The target is a bacterial toxin of the HicA family, part of a toxin–antitoxin addiction module. The antibody Fv studied here was modelled on a surface made largely of loops, where charged side chains lie beside small nonpolar patches.

Target sequence: MNTKEILRILKREGWKEIRRKGSHVQLKHEDKPGLVTVPHPKRDLPAGTLRSIERQSGLRLRSR

Starting Fv: VH: QVQLQESGPGLVKPSETLSLTCAVSGYSISNMFSWGWIRQPPGKGLEWIGSIYNGGSTDYNPSLKSRVTISVDTSKNQFSLKLSSVTAADTAVYYCAGQPEGKPNSINWGQGTLVTVSS VL: QSVLTQPPSVSAAPGQKVTISCSGSSSNIGKNDVSWYQQLPGTAPKKLIYDSSKRLSGIPDRFSGSKSGTSATLGITGLQTGDEADYYCGTVDGNGVRVFGGGTKLEIK

Structure prediction before any mutation:
Amino acid sequence: MNTKEILRILKREGWKEIRRKGSHVQLKHEDKPGLVTVPHPKRDLPAGTLRSIERQSGLRLRSR
Amino acid sequence: QVQLQESGPGLVKPSETLSLTCAVSGYSISNMFSWGWIRQPPGKGLEWIGSIYNGGSTDYNPSLKSRVTISVDTSKNQFSLKLSSVTAADTAVYYCAGQPEGKPNSINWGQGTLVTVSS
Amino acid sequence: QSVLTQPPSVSAAPGQKVTISCSGSSSNIGKNDVSWYQQLPGTAPKKLIYDSSKRLSGIPDRFSGSKSGTSATLGITGLQTGDEADYYCGTVDGNGVRVFGGGTKLEIK
């Protein structure tokens, strides 16, 4: 899964970009405390980075 | 229409565990992003208790965190709250709330259920 | 004391307008968006405003929200007797906790 698709899913679910620091996009959600940080652009995220984004966002990003 | 309905004992003794269930109808709970609980002491304001998210993570109000468990049962289309070691200060109307996946501005609340903590 | 401060009550006549303030700090409202909720007597709260100024679907445009600095405001114009309710602001505090204001009772006289 590439970071363009992850950012699209996050925005669809109500996450809003608040800043970019270097190659990192930071997002907030009104109803979930905390920040989501996405290294962007990347074509292939390491599995550990994807799991970190899932924990930060609370979103189920991996197929079940 | 999506409906949420709280159920559970209306009276709980001090030091016991408050246990509530939120039944969801008109919508599959497996299509929600989040499942949460909020409470309101009689005549007072709202207090967020905690939330669980469909990716598996949880956020709990730090003032309650050591006593709170929220869980989801997709087979029964329900989610639940357990609050341990209750005192009279835990007397409140308890609301469940859920947010559909893909609809970040479409939160649904239950009607609320009063739980009284008294011996 | 609530982290977010609201006036305990406001009142106005039908057809008039009111504003309800919500005062916070740089660590909450200063960094985070504000939501507003209406609680009619005997009912669950209903979200009116999200992202500080956006109305949820089905909310009339006579309800409006704004924020500036560390404060937020709910505006209601064309007041109707059905608007009599408690109104709460909500946001996230500096520790990542969801918090609400103490509530404002709107009386229509």
């Amino acid at each position: 899964m590439n970071t363009k698709e992850i950012l699209r899913i996050l925005k669809r679910e109500g996450w809003k970009e608040i800043r970019r620091k270097g190659s990192h996009v930071q997002l907030k959600h009104e109803d979930k405390p905390g920040l989501v940080t996405v290294p962007h652009p990347k074509r292939d995220l390491p599995a550990g980075t994807l799991r970190s984004i899932e924990r930060q966002s609370g979103l189920r990003l991996r197929s079940r | 229409q999506v409906q949420l309905q709280e159920s559970g004992p209306g009276l709980v003794k001090p030091s016991e565990t408050l246990s509530l269930t939120c039944a969801v109808s008109g919508y599959s709970i497996s299509n929600m992003f989040s499942w949460g609980w909020i409470r309101q002491p009689p005549g007072k304001g709202l207090e967020w208790i905690g939330s669980i998210y469909n990716g598996g993570s949880t956020d709990y109000n730090p003032s309650l965190k050591s006593r709170v468990t929220i869980s989801v049962d997709t087979s029964k289309n329900q989610f639940s709250l357990k609050l341990s070691s209750v005192t009279a200060a835990d007397t409140a109307v308890y609301y469940c709330a859920g947010q559909p996946e893909g609809k970040p501005n479409s939160i649904n609340w239950g009607q609320g259920t009063l739980v009284t903590v008294s011996s | 004391q609530s982290v977010l401060t609201q006036p305990p009550s406001v009142s106005a006549a039908p057809g008039q307008k009111v504003t309800i303030s919500c005062s916070g700090s740089s660590s909450n409202i200063g960094k985070n968006d504000v939501s507003w909720y209406q609680q009619l007597p005997g009912t669950a709260p209903k979200k009116l405003i999200y992202d500080s100024s956006k109305r949820l679907s089905g909310i009339p445009d006579r309800f409006s929200g704004s924020k500036s600095g560390t404060s937020a405001t709910l505006g209601i114009t064309g007041l109707q007797t059905g608007d009599e309710a408690d109104y709460y602001c909500g946001t996230v505090d500096g520790n990542g906790v969801r918090v609400f204001g103490g509530g404002t009772k709107l009386e229509i006289k």

Numbering runs sequentially along each chain rather than by an antibody scheme. Binder residues are marked VH or VL, and unmarked residues belong to the target. At the start, VL faced K16, K28, E30, D31 and P33, while VH covered E13, G14, K32 and the stretch from G58 to R60.

All structures and binding changes described here were computed, not observed in experiments. Each variant was made from and compared with the parent, meaning the best design up to that point.

## Variant 1: VL R98I

The swap VL R98I in CDR-L3 was predicted to be severely damaging. The arginine had packed against target D31 and formed a salt bridge with it, which isoleucine cannot do. This parent may have depended on that pairing, but the variant could not be placed reliably on the target.

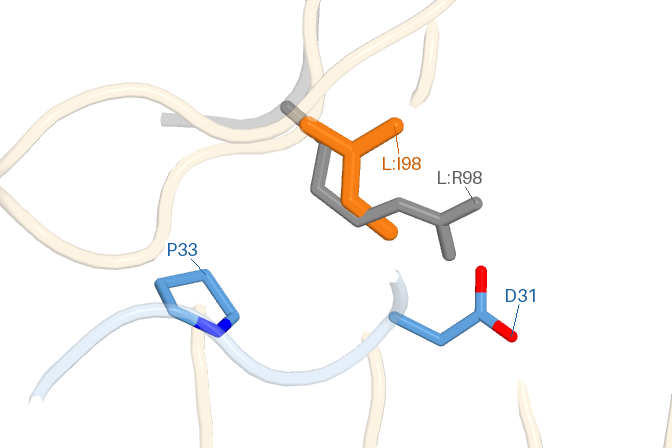
VL R98I is overlaid on the parent's pose near target D31 and P33, with the old side chain gray, the new one orange and target residues blue. The close-ups each come from a single predicted structure, whose polar contacts are dashed; some don't hold up in repeat predictions, and the text doesn't count them.

## Variant 2: VH D59M, VL G96D

Combining VH D59M in CDR-H2 with VL G96D in CDR-L3 was expected to give a much weaker binder. The first swap removed a salt bridge to target K32, and the second put a charge beside the nonpolar P33. No trustworthy pose emerged, and either could have been responsible.

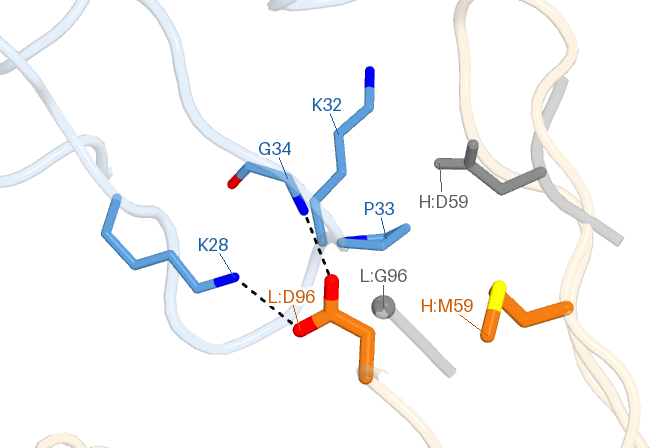
VH D59M and VL G96D are shown with target K28, K32, P33 and G34.

## Variant 3: VH N54S, VH G102S

VH N54S in CDR-H2 and VH G102S in CDR-H3 were together predicted to impair binding greatly. The asparagine had lain against target R60 and hydrogen-bonded to its backbone, while the glycine's backbone had bonded to E13. Serine might be too short at the first position or too restrictive at the second, but the pose was too uncertain to tell.

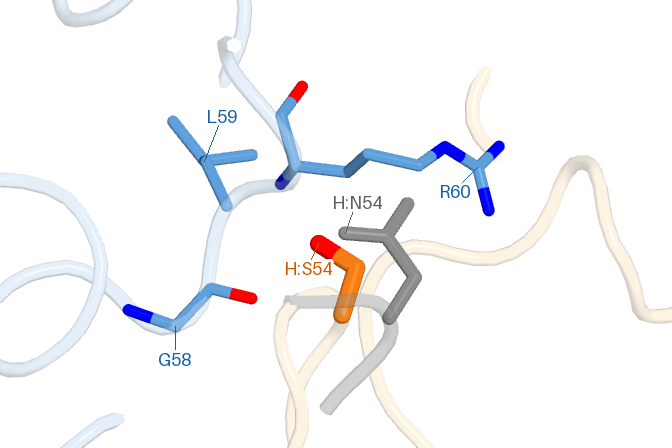
VH N54S is overlaid on the parent's pose beside target G58, L59 and R60.

## Variant 4: VH N54Q, VH E101L

With VH N54Q in CDR-H2 and VH E101L in CDR-H3, the modelled interface improved. Glutamine kept the contacts with target R60 and added a hydrogen bond between its own backbone and that of G58. Leucine only grazed E13 and L59, but it replaced a negative charge close to E13, plausibly relieving repulsion. Their contributions could not be separated, and both swaps were carried forward.

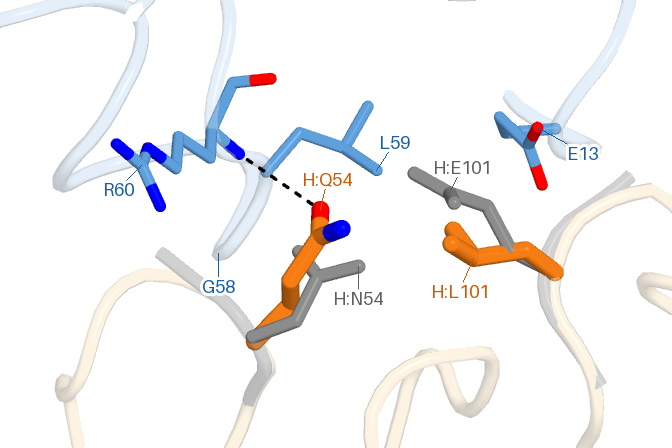
VH N54Q and VH E101L appear with target E13, G58, L59 and R60.

## Variant 5: VH F33V

The variant carrying VH F33V in CDR-H1 was expected to be a far weaker binder. Phenylalanine had covered target G58 and L59, whereas valine reached only L59. Glycine leaves its backbone open to a flat ring, and the small, branched valine probably could not fill that space.

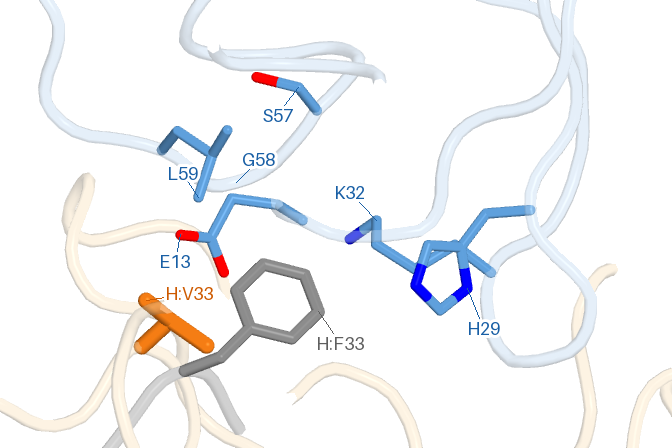
VH F33V is shown among target residues including S57, G58 and L59.

## Variant 6: VH G55S, VH P100R

The pair VH G55S in CDR-H2 and VH P100R in CDR-H3 was predicted to be advantageous. Serine preserved the backbone hydrogen bond with target G58, added a bond to the backbone of E54 and packed against both. Neither proline nor arginine at VH 100 touched the target consistently, and VL V92 lost its contact with P33. The serine offered the more visible explanation, although an indirect effect of the arginine remained possible. This variant became the parent.

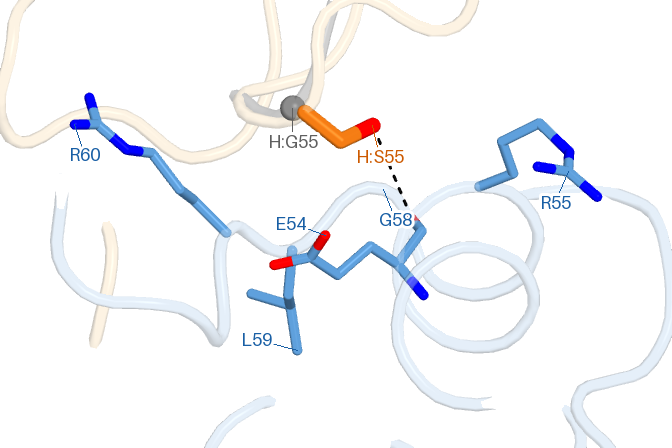
VH G55S is shown with target E54, R55 and G58 through R60.

## Variant 7: VH D59Y

In CDR-H2, VH D59Y was predicted to impair binding. The salt bridge to target K32 became a hydrogen bond, the tyrosine rested against P33, and VH Y53 gained a bond to the backbone of D31. These additions apparently did not make up for losing a negative charge opposite the lysine.

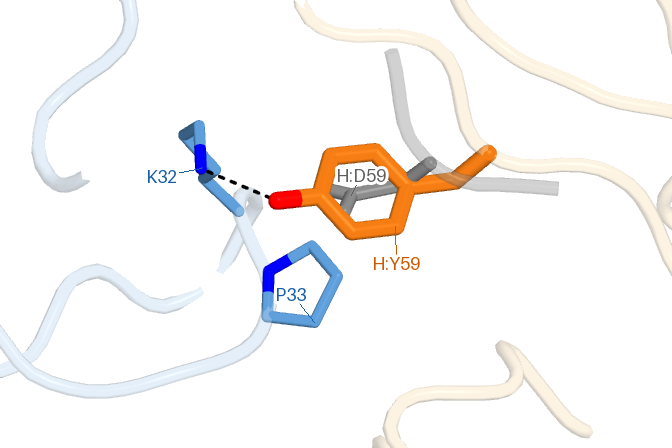
VH D59Y appears beside target K32 and P33.

## Variant 8: VH S57L

After the CDR-H2 swap VH S57L, the modelled interface deteriorated. Serine had hydrogen-bonded to the backbone of target R55, while leucine merely brushed K32, R55 and G58. Trading a polar contact for loosely fitting bulk seemed to outweigh gains elsewhere, such as VH F33 meeting W15.

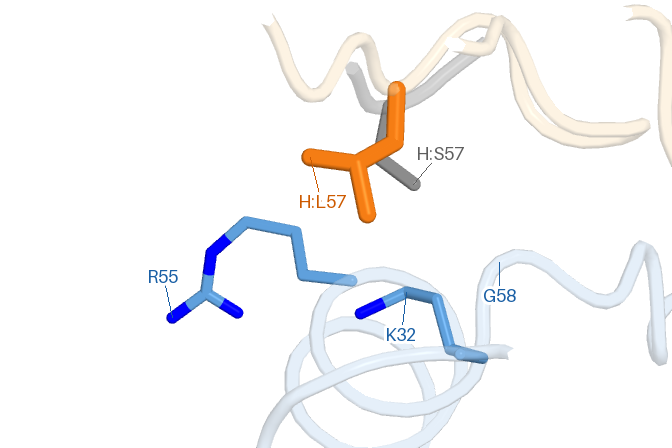
VH S57L is shown with target K32, R55 and G58.

## Variant 9: VH L101F, VL Y50V

VH L101F in CDR-H3, joined by the framework swap VL Y50V, was predicted to be highly damaging. Both positions actually made closer contact than before, phenylalanine with target E13 and L59, and valine with E30. However, VL K47 lost its salt bridge to E30. Crowding a carboxylate while removing its partner may have been costly, though neither swap was tested alone.

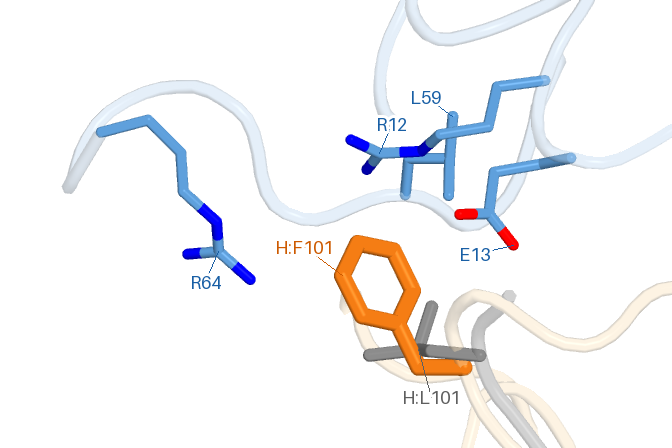
VH L101F appears with target R12, E13, L59 and R64.

## Variant 10: VH K103N, VL S35N

A variant with VH K103N in CDR-H3 and VL S35N in CDR-L1 was expected to be a weaker binder. VL 35 turned a glancing contact with target E30 into a hydrogen bond, while VH 103 lost its faint contact with E13. The contacts did not explain the result, although the lysine's charge may have attracted the acidic E13 from a distance.

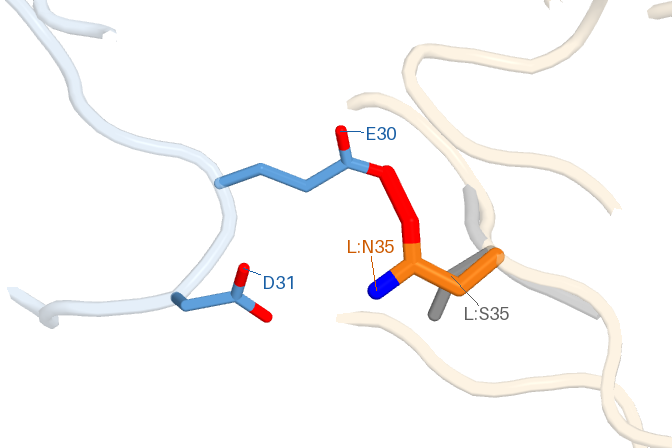
VL S35N is shown beside target E30 and D31.

## Variant 11: VH Y53A, VH I107K

When VH Y53A in CDR-H2 was paired with VH I107K in CDR-H3, the modelled interface deteriorated sharply. Tyrosine had packed against target K32 and G58. Alanine retained only G58, and the salt bridge from VH D59 to K32 disappeared, suggesting that the ring had helped position K32. The new lysine, like the isoleucine before it, scarcely reached D31, and its share in the loss was unknown.

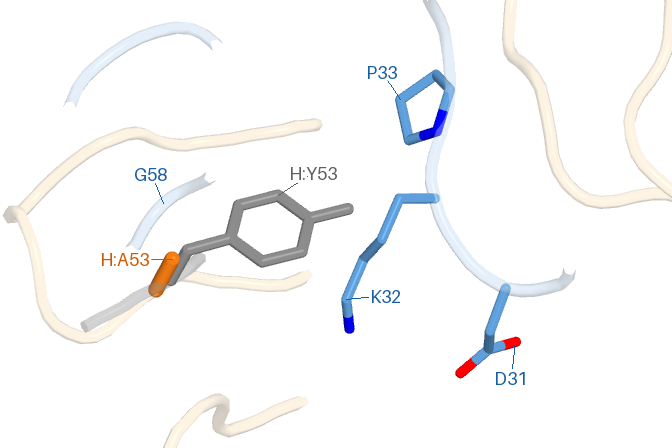
VH Y53A appears with target D31, K32, P33 and G58.

## Variant 12: VL G96N

VL G96N in CDR-L3 was predicted to improve binding. Where glycine had hardly met target P33, asparagine packed against it, and VL V92 regained its own contact with that proline. A modest, neutral side chain probably helped enclose the ring. The swap was kept in the new parent.

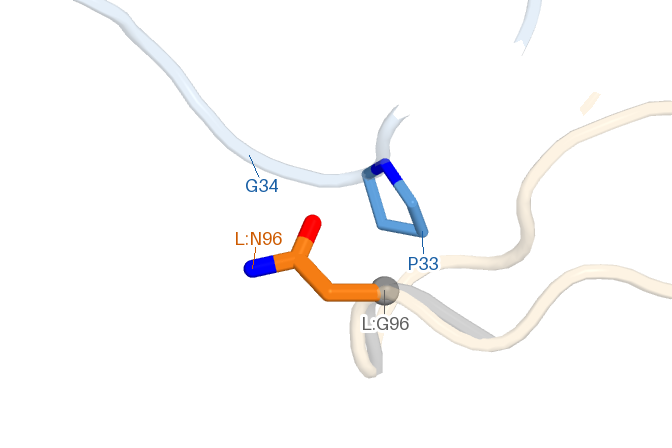
VL G96N is shown next to target P33 and G34.

## Variant 13: VH F33V, VL N32V

Together, VH F33V in CDR-H1 and VL N32V in CDR-L1 were predicted to be damaging. VH 33 again lost target G58, and VL 32 exchanged its hydrogen bond to K28 for packing against K28 and E30. The bond from VL K31 to K28 and the salt bridge from VL K47 to E30 also vanished, so both chains may have contributed.

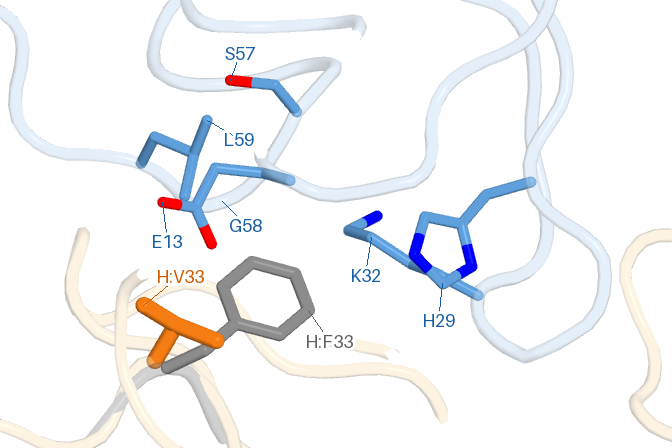
VH F33V appears with target residues including K32, G58 and L59.

## Variant 14: VL R98I

Tried again on the current parent, VL R98I in CDR-L3 was predicted to be tolerated, with binding about unchanged. Isoleucine gave up the salt bridge to target D31 but packed against D31 and P33, while VL N96 lost its packing with P33. The swap had been very costly in the starting design, so the intervening changes may have made this bridge dispensable. The parent kept its arginine.

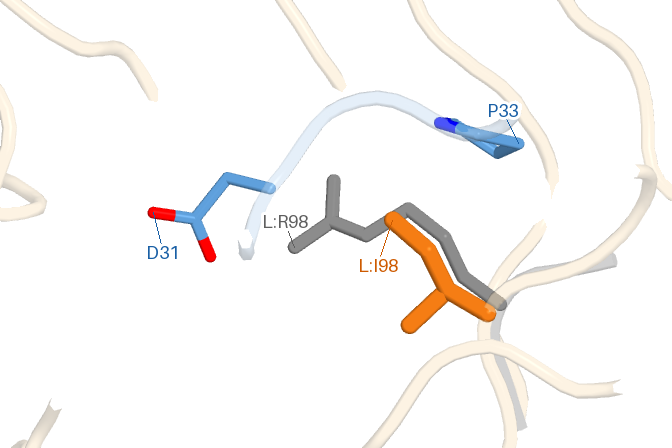
VL R98I is shown with target D31 and P33.

## Variant 15: VL K31L, VL N32V

The CDR-L1 swaps VL K31L and VL N32V were expected to yield a weaker binder. Both positions lost their hydrogen bonds to target K28. Leucine only skimmed I18 and R19, valine lay against K28 and E30, and VL D33 came near the like-charged E30. Nonpolar side chains seemed poorly suited to this charged patch.

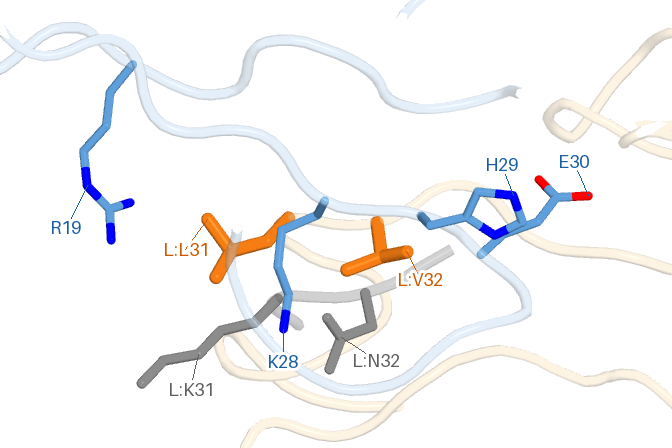
VL K31L and VL N32V appear with target R19, K28, H29 and E30.

## Variant 16: VH F33V, VL K31L

VH F33V in CDR-H1 plus VL K31L in CDR-L1 was predicted to impair binding severely. The Fv adopted a different pose, with VH 33 against target R12 and G14 instead of G58 and L59. VL 31 lost its backbone bond to K28 and found no lasting partner. Disturbing anchors on both chains may have let the binder shift.

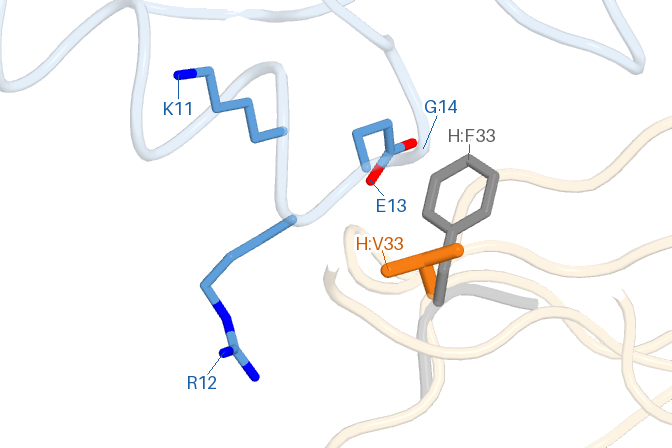
VH F33V is shown near target K11 through G14, with the parent overlaid on the new pose.

## Variant 17: VH Q54H, VH S57N

With VH Q54H and VH S57N, both in CDR-H2, the modelled interface deteriorated greatly. In an altered pose, histidine bonded to target R12 and E13, replacing glutamine's contacts with G58 and R60. Asparagine bonded to the backbone of G58, which serine had only grazed, but this apparently could not offset the rearrangement.

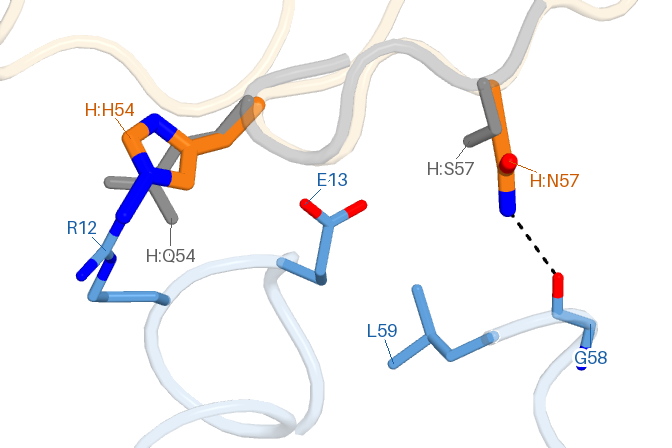
VH Q54H and VH S57N appear with target R12, E13, G58 and L59, with the parent overlaid on the new pose.

## Variant 18: VH S57T, VL R98G

The combination of VH S57T in CDR-H2 and VL R98G in CDR-L3 was expected to make a much weaker binder. The serine had touched the target only lightly, whereas the arginine had paired with D31 and packed against P33. Glycine, unlike isoleucine, offers no side chain for packing and may loosen the loop. Without a dependable pose, however, the threonine could not be ruled out as a cause.

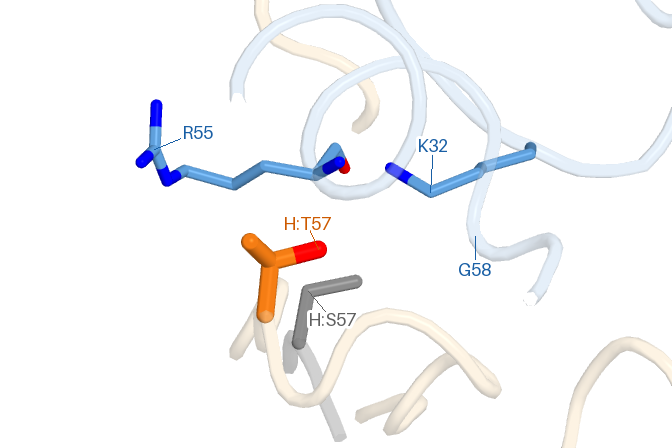
VH S57T is overlaid on the parent's pose near target K32, R55 and G58.

## The resulting design and its lessons

The best design overall was variant 12, carrying VH N54Q, VH G55S, VH P100R, VH E101L and VL G96N. It was expected to be a far stronger binder than the starting Fv.

Final Fv: VH: QVQLQESGPGLVKPSETLSLTCAVSGYSISNMFSWGWIRQPPGKGLEWIGSIYQSGSTDYNPSLKSRVTISVDTSKNQFSLKLSSVTAADTAVYYCAGQRLGKPNSINWGQGTLVTVSS VL: QSVLTQPPSVSAAPGQKVTISCSGSSSNIGKNDVSWYQQLPGTAPKKLIYDSSKRLSGIPDRFSGSKSGTSATLGITGLQTGDEADYYCGTVDGNNVRVFGGGTKLEIK

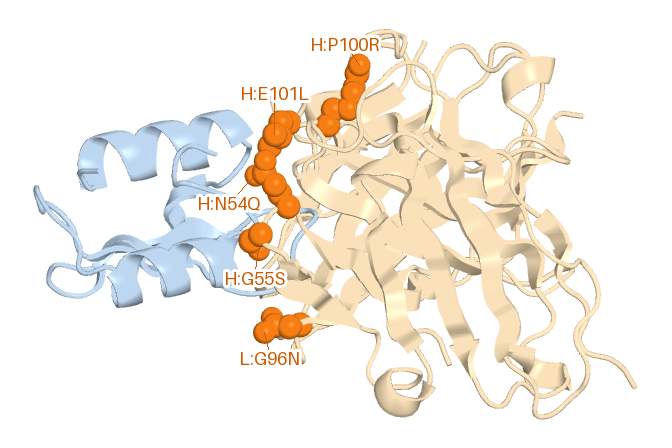
The final complex is shown with the target in pale blue, the binder in pale orange and the side chains changed from the start as orange spheres.

On VH, the predictions favored aromatic rings over target G58, L59 and K32, most clearly at VH 33 and probably at VH 53, with aspartate at VH 59 to pair with K32. They also favored glutamine at VH 54 and serines at VH 55 and VH 57, polar residues lying along the target backbone from E54 to R60. Near E13, the preferred designs had leucine instead of an acid at VH 101 and kept VH G102 and VH K103, although that evidence came from paired swaps.

On VL, they favored polar residues at VL 31 and VL 32 facing K28, and a neutral asparagine at VL 96 against P33. The best design also retained salt bridges from VL K47 to E30 and D31, and from VL D51 to K16. Arginine was the safest choice at VL 98, where isoleucine was tolerated only in the improved parent.

The changes to avoid, according to the predictions, were shrinking the aromatic anchors, removing the acid opposite K32, and replacing hydrogen-bonding residues with hydrophobic ones. Extra packing often failed to compensate when a charged or polar group on the target lost its partner.